# Side-chain edits in a minibinder against a Burkholderiales DUF3277 family protein

The target is a DUF3277 family protein from Burkholderiales, or possibly one domain of it.

Target sequence: MSDFLNFDDTYTKTALVLGVTATNFKTDDGKQIDQAKVTIYAELSGEMAVGGTGTQLLWGTSANAINLKNSGKQFPAMVELKVRKGARGLGKEAEEIVEFKYLQAARVVPVEPAKRAA

Starting binder sequence: SLMPPSDFRKIVDLMRPINEKGGAAVLRILISNGYNMLPNVTDEQRRELEALIAEIERRLAEVEAAQ

Predicted complex (target, then binder):
Amino acid sequence: MSDFLNFDDTYTKTALVLGVTATNFKTDDGKQIDQAKVTIYAELSGEMAVGGTGTQLLWGTSANAINLKNSGKQFPAMVELKVRKGARGLGKEAEEIVEFKYLQAARVVPVEPAKRAA
Amino acid sequence: SLMPPSDFRKIVDLMRPINEKGGAAVLRILISNGYNMLPNVTDEQRRELEALIAEIERRLAEVEAAQ
Repeated sequence: MSDFLNFDDTYTKTALVLGVTATNFKTDDGKQIDQAKVTIYAELSGEMAVGGTGTQLLWGTSANAINLKNSGKQFPAMVELKVRKGARGLGKEAEEIVEFKYLQAARVVPVEPAKRAA
Repeated sequence: SLMPPSDFRKIVDLMRPINEKGGAAVLRILISNGYNMLPNVTDEQRRELEALIAEIERRLAEVEAAQ
């Protein structure tokens, strides 16, 4: 048992998280679908690409998103994620979030009327 | 309260590559994040952060002028 240790293929990254959502419903055949998804800012790639888009990663069950919503934390935000790599595909692997550490809100706030020193 | 030094570094290191390629909307988010950090950093961190905010503001102006 212990000599066959879990291979922990995880890494840590800091991300600009645009939002978190949950899915929790039953299918017609009675299966429960219960997920949280995190939308991360990602830059578009390629010669003609400009700007970025949101990409989604799974983050456990909907309880994760519900608890985060109930904590009152604001989005967009800077977040530290621990991500597990999946074994799939042509060098692009399916990934899921295993830890979520909120660092700071990046939400737009009203600008103070006082001038900054020049 | 002061931001842990490791969190400051992680956030700033994320902001720089986004500034290089980001469009106006995300650049505004970065600027707001920078201002949100200012009350919670040391004097030395504030100098670095203010320089970064200024760089992002210059890039935002360039991006908007190209539109």

All structures and effects described here come from computation, not from experiment.

1. The L14W variant is predicted to bind far less well than the reference, meaning the best design so far and here the starting binder. Leu14, on the binder's first helix, lies against the target's strand residues Thr14, Ala15, Leu16 and Met78. With tryptophan there, the binder cannot be placed reliably on the target, which suggests that the indole is too large for this space.

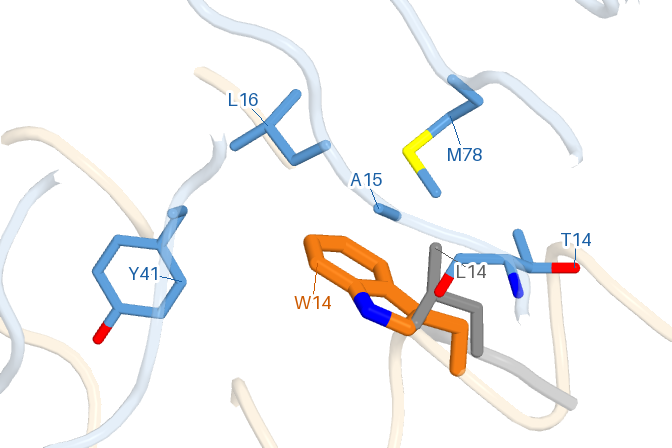
L14W with target Thr14, Ala15, Leu16, Tyr41 and Met78, showing the old side chain in gray, the new one in orange and target residues in blue. The close-ups each come from a single predicted structure, whose polar contacts are dashed; the description keeps to bonds found in a majority of the models.

2. Once G23Y is made, the modelled interaction is severely undermined. Gly23 sits in a binder loop and only grazes target Gly51, and the tyrosine variant has no dependable binding mode. Glycine permits backbone angles that other residues disfavor, so the edit may distort the loop leading into the second helix.

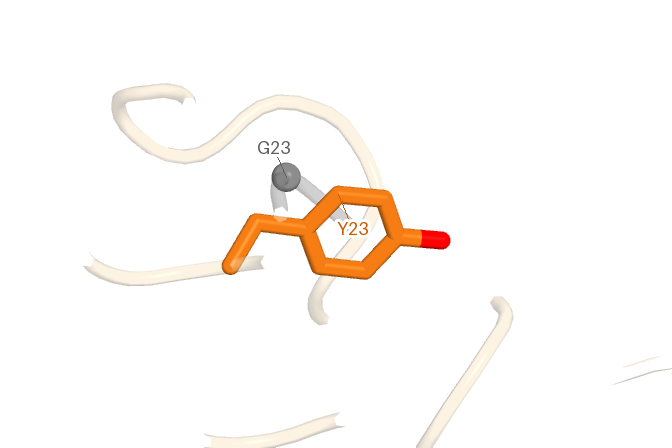
G23Y, with no target residue near enough to be drawn.

3. Due to N36S, the predicted interaction is weakened. Asn36, on the binder's second helix, hydrogen-bonds to the backbone of target Ala105 and Arg107. Serine can also form hydrogen bonds but is shorter and may not reach this stretch of the target, although the variant's position is too uncertain to confirm that.

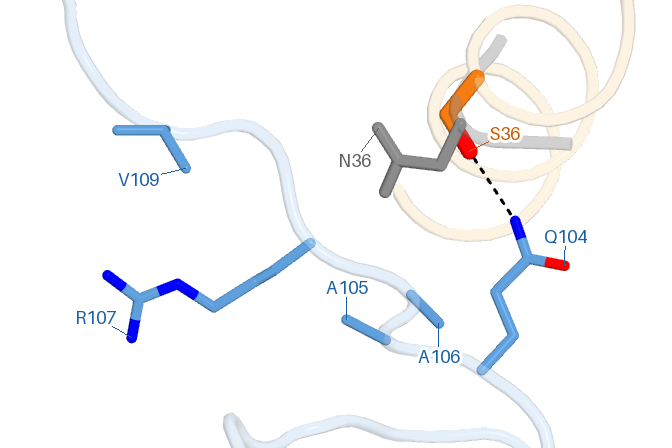
N36S with target Gln104, Ala105, Ala106, Arg107 and Val109.

4. K10Y is likely, relative to the reference, to be highly detrimental to binding. Lys10, on the binder's first helix, rests against target Thr14 and Glu80 and forms a salt bridge with the latter. The variant finds no settled position, plausibly because tyrosine replaces a flexible, complementary charge with a rigid, neutral ring.

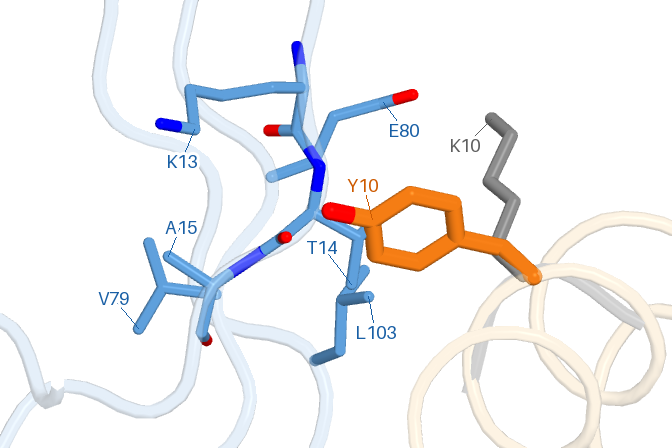
K10Y, overlaid on the earlier design's pose, with target Lys13, Thr14, Ala15, Val79, Glu80 and Leu103.

5. The L14P+N33I variant's predicted binding falls far short of the reference. In the reference, binder Leu14 lies against the target's strands, while Asn33 on the second helix touches target Met78 and Ala106 and hydrogen-bonds to Gln104. No reliable complex emerges for the variant. Proline lacks a backbone NH and probably disrupts the first helix, but the effects of the two edits cannot be separated here.

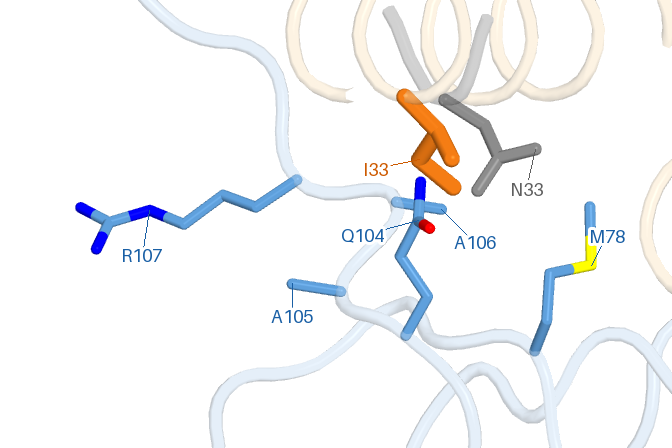
N33I, overlaid on the earlier design's pose, with target Met78, Gln104, Ala105, Ala106 and Arg107.

6. Once I29W is made, the computed interaction is greatly weakened. Ile29, on the binder's second helix, makes nonpolar contact with target Leu16 and Pro76. Tryptophan is also hydrophobic, yet the variant's placement is uncertain, so its extra bulk may prevent the helix from lying close to these residues.

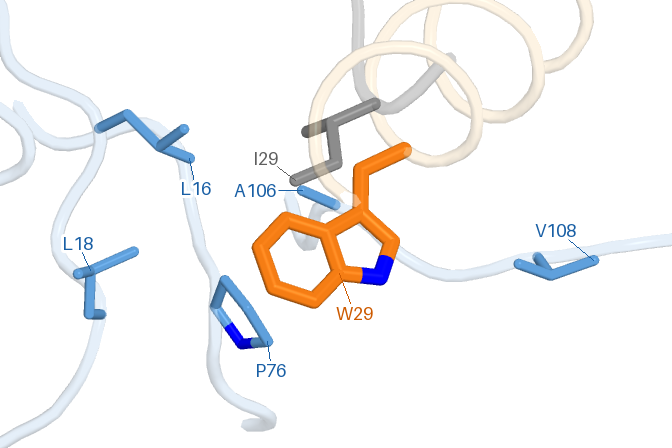
I29W with target Leu16, Leu18, Pro76, Ala106 and Val108.

7. Due to I53D, the predicted interaction is badly undermined. Ile53, on the binder's third helix, has no consistent contact with the target, so lost contacts do not explain why the variant cannot be positioned reliably. If the isoleucine helps hold the helices together, a charged replacement could destabilize the binder itself.

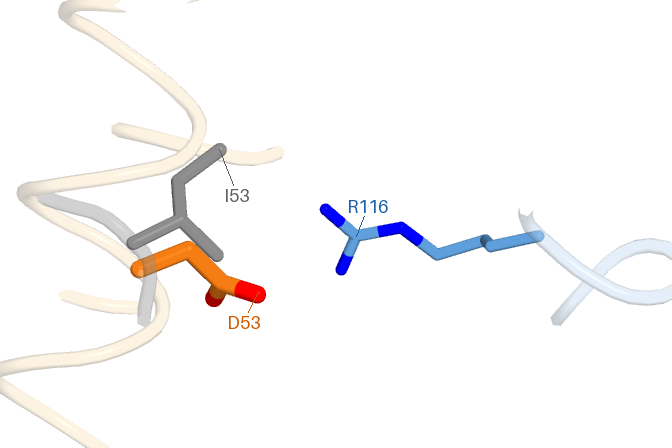
I53D, overlaid on the earlier design's pose, with target Arg116.

8. E50D is likely to be highly beneficial for binding, and this variant becomes the reference. The edit shortens an acidic side chain on the binder's third helix, and neither the glutamate nor the aspartate touches the target consistently. Elsewhere, binder Ser32 gains a hydrogen bond to the backbone of target Arg107. The effect appears indirect, and the contacts do not show how so modest an edit produces it.

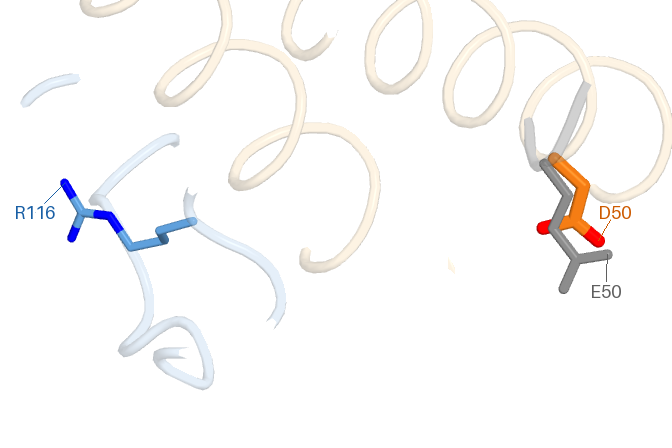
E50D with target Arg116.

9. The N33W+E64V variant is predicted to underperform the reference by a wide margin. Binder Asn33 lies against target Met78 and Ala106, whereas Glu64 on the third helix makes no lasting target contact. The variant has no trustworthy binding mode. Crowding by tryptophan is a plausible cause, though valine, which favors helices less than glutamate does, may contribute.

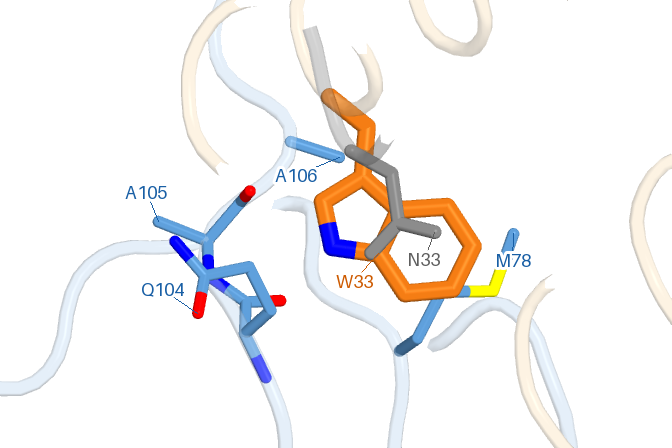
N33W with target Met78, Gln104, Ala105 and Ala106.

10. Once L30N+E64L is made, the modelled interaction is sharply weakened. Leu30, on the binder's second helix, only brushes target Met78, and binder Glu64 has no regular partner on the target. Neither contributes enough direct contact to explain the variant's uncertain placement. Leucine's shape at position 30 may support the binder's own packing, but neither edit is isolated.

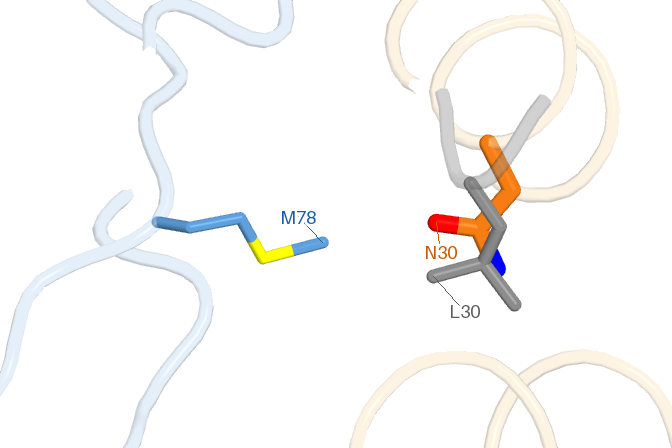
L30N with target Met78.

11. Due to N36K, the computed interaction is severely undermined. In this reference, binder Asn36 hydrogen-bonds to the backbone of target Ala105, and the lysine variant cannot be placed with confidence. Lysine brings a positive charge near target Arg107, which may be unfavorable. Since serine also fares worse, a neutral amide may suit this site better than either replacement.

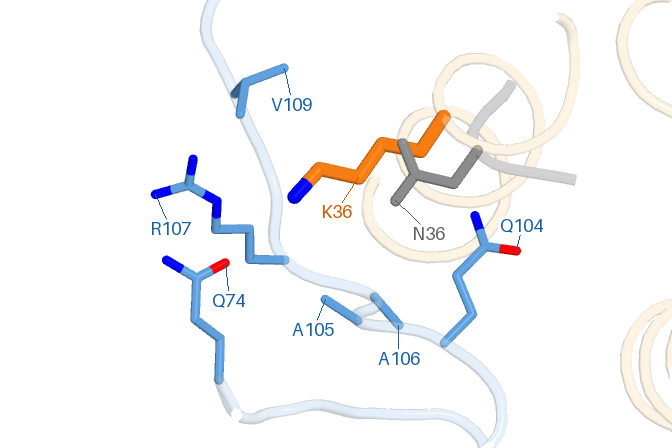
N36K with target Gln74, Gln104, Ala105, Ala106, Arg107 and Val109.

12. I18Y is likely to be very detrimental to binding. Ile18, on the binder's first helix, nestles against target Leu16 and Tyr41, and its backbone hydrogen-bonds to target Glu43. The tyrosine variant yields no dependable complex, suggesting that a long aromatic side chain fits poorly where the compact, branched one sits.

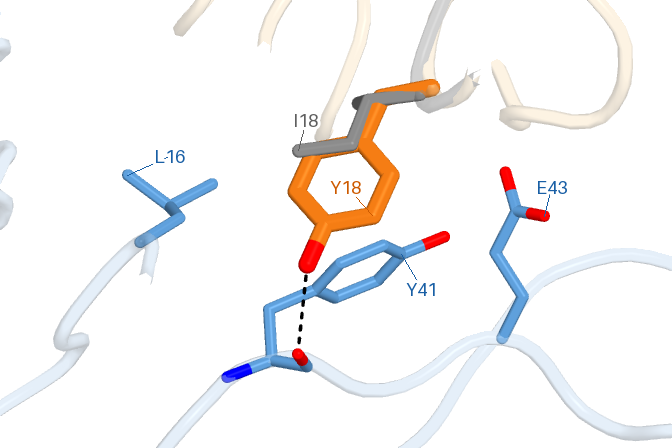
I18Y with target Leu16, Tyr41 and Glu43.

13. The K21H+N33I variant is predicted to outperform the reference and replaces it, with E50D retained. On the binder's first helix, Lys21 has a backbone hydrogen bond with the backbone of target Gly51, whereas His21 leans against target Glu43. Binder Ile33 keeps the asparagine's contacts with target Met78 and Ala106 and adds packing against Gln104. A nonpolar side chain plausibly suits the methionine and alanine better, though the gain cannot be assigned to either edit alone. Its success in this pairing also points to proline as the main problem in variant 5.

The surrounding contacts shift as well. Binder Met3, Asp7 and Ser32 gain contact with target Gln104, Leu103 and Ala106, respectively. Binder Leu14 and Ser32 lose contact with target Leu16 and Val108, respectively, and binder Ile18 loses its backbone hydrogen bond to target Glu43.

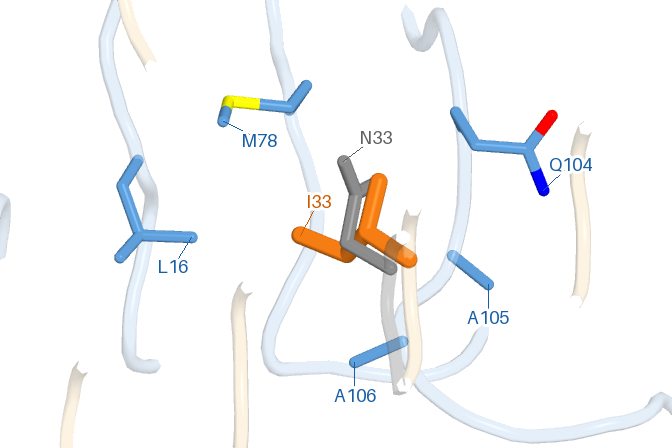
N33I with target Leu16, Met78, Gln104, Ala105 and Ala106.

14. Once I33N+V41I is made, the predicted interaction is greatly weakened. The restored binder Asn33 still touches target Met78 and Ala106 but gives up the packing against Gln104. Binder Ser32 also loses target Ala106, while binder Leu14 regains target Leu16. Position 41, in a binder loop, has no persistent target contact as either valine or isoleucine. The result supports a preference for Ile33, although V41I could be acting through the binder's fold.

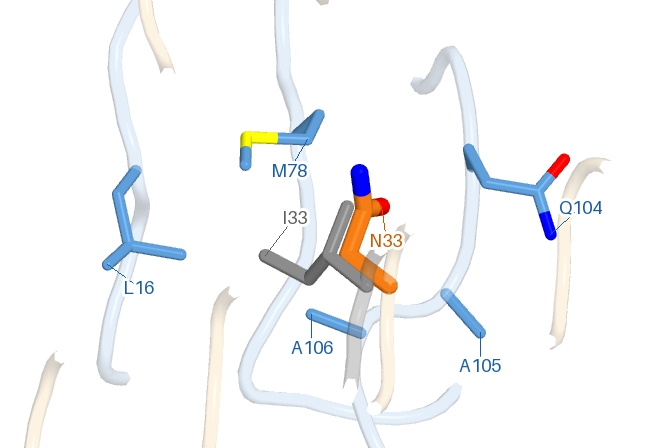
I33N with target Leu16, Met78, Gln104, Ala105 and Ala106.

15. With I11V+N36Q, the modelled interaction is essentially undisturbed, and the reference is kept. On the binder's first helix, the smaller Val11 touches target Met78 and Leu103 just as Ile11 does. Binder Gln36 keeps the asparagine's contact with target Arg107 but loses the hydrogen bond to the Ala105 backbone. That bond therefore seems dispensable in this setting, where another neutral amide is accepted, unless the two edits offset each other.

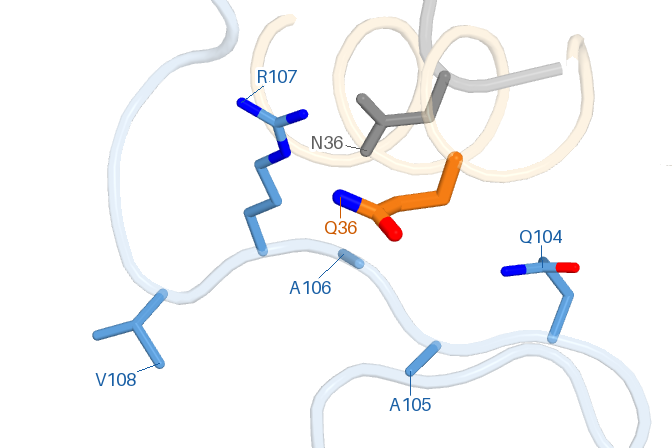
N36Q with target Gln104, Ala105, Ala106, Arg107 and Val108.

16. L30F is likely to be strongly detrimental to binding. Binder Phe30 presses against target Met78, which Leu30 only skims. Binder Met15 also reaches that methionine, and binder His21 gains a backbone hydrogen bond with the backbone of target Gly51, but binder Ile18 loses its contact with target Leu16. The added contacts evidently do not amount to a better fit, perhaps because the ring displaces the helices from their preferred arrangement.

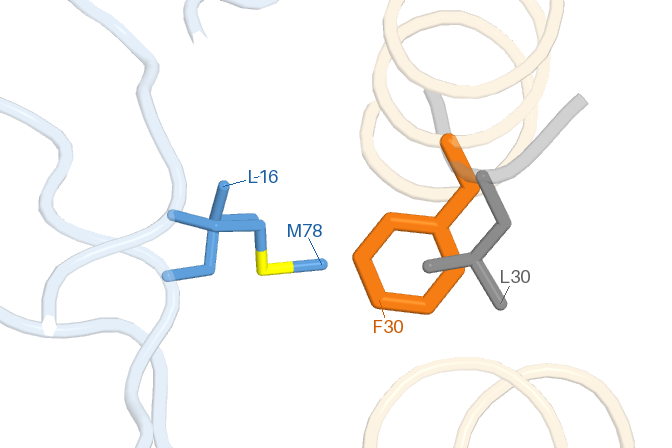
L30F with target Leu16 and Met78.

17. The L14E variant's predicted binding parallels that of the reference, which stays in place. Binder Glu14 keeps the leucine's contacts with target Thr14 and Met78 but loses Ala15, and binder Met3 no longer touches target Gln104. Glutamate is close to leucine in size, favors helices and can pack through its methylene groups. Taken with the tryptophan and proline variants, this suggests that size and helix compatibility matter more here than hydrophobicity.

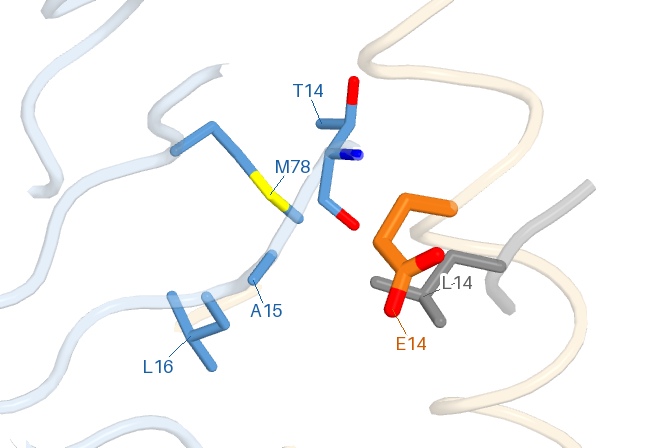
L14E with target Thr14, Ala15, Leu16 and Met78.

The best design overall is variant 13, which carries K21H+N33I+E50D. It is predicted to bind far better than the starting binder, and its interface is modelled with confidence.

Final binder sequence: SLMPPSDFRKIVDLMRPINEHGGAAVLRILISIGYNMLPNVTDEQRRELDALIAEIERRLAEVEAAQ

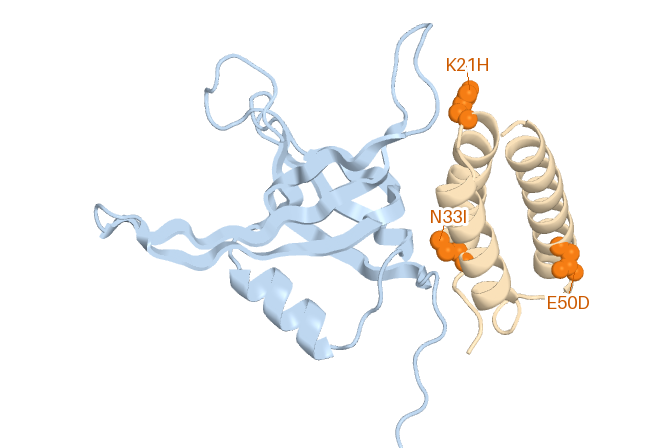
The final complex, with the target in pale blue, the binder in pale orange and the side chains that differ from the start as orange spheres.

The predictions favor a binder whose first two helices cover the target's strands and adjoining loops with medium-sized, mostly aliphatic side chains. Target Met78 is central, contacted by binder positions 11, 14 and 33. Position 11, which also meets target Leu103, appears to accept isoleucine or valine, and position 14 accepts leucine or glutamate. Isoleucine is favored at 18, against target Leu16 and Tyr41, and at 29, against target Leu16 and Pro76. It also appears preferable at 33, beside target Gln104 and Ala106, although that edit is never tested alone. Binder Val26 adds contact with target Tyr41, and binder Met3 and Met37 with target Gln104.

Around this patch, the favored design pairs binder Lys10 with target Glu80 and binder Asp7 with target Lys101, although Lys10 also lies near the like charge of Lys101. It places binder His21 against target Glu43 and a neutral amide at position 36, beside target Ala105 and Arg107. Binder Gly23, Leu30, Asp50 and Ile53 are worth keeping despite little or no target contact.

The predictions disfavor large aromatic replacements at binder positions 10, 14, 18, 23, 29 and 30, and probably at 33. They also argue against serine or lysine at 36, aspartate at 53 and, probably, proline within the first helix.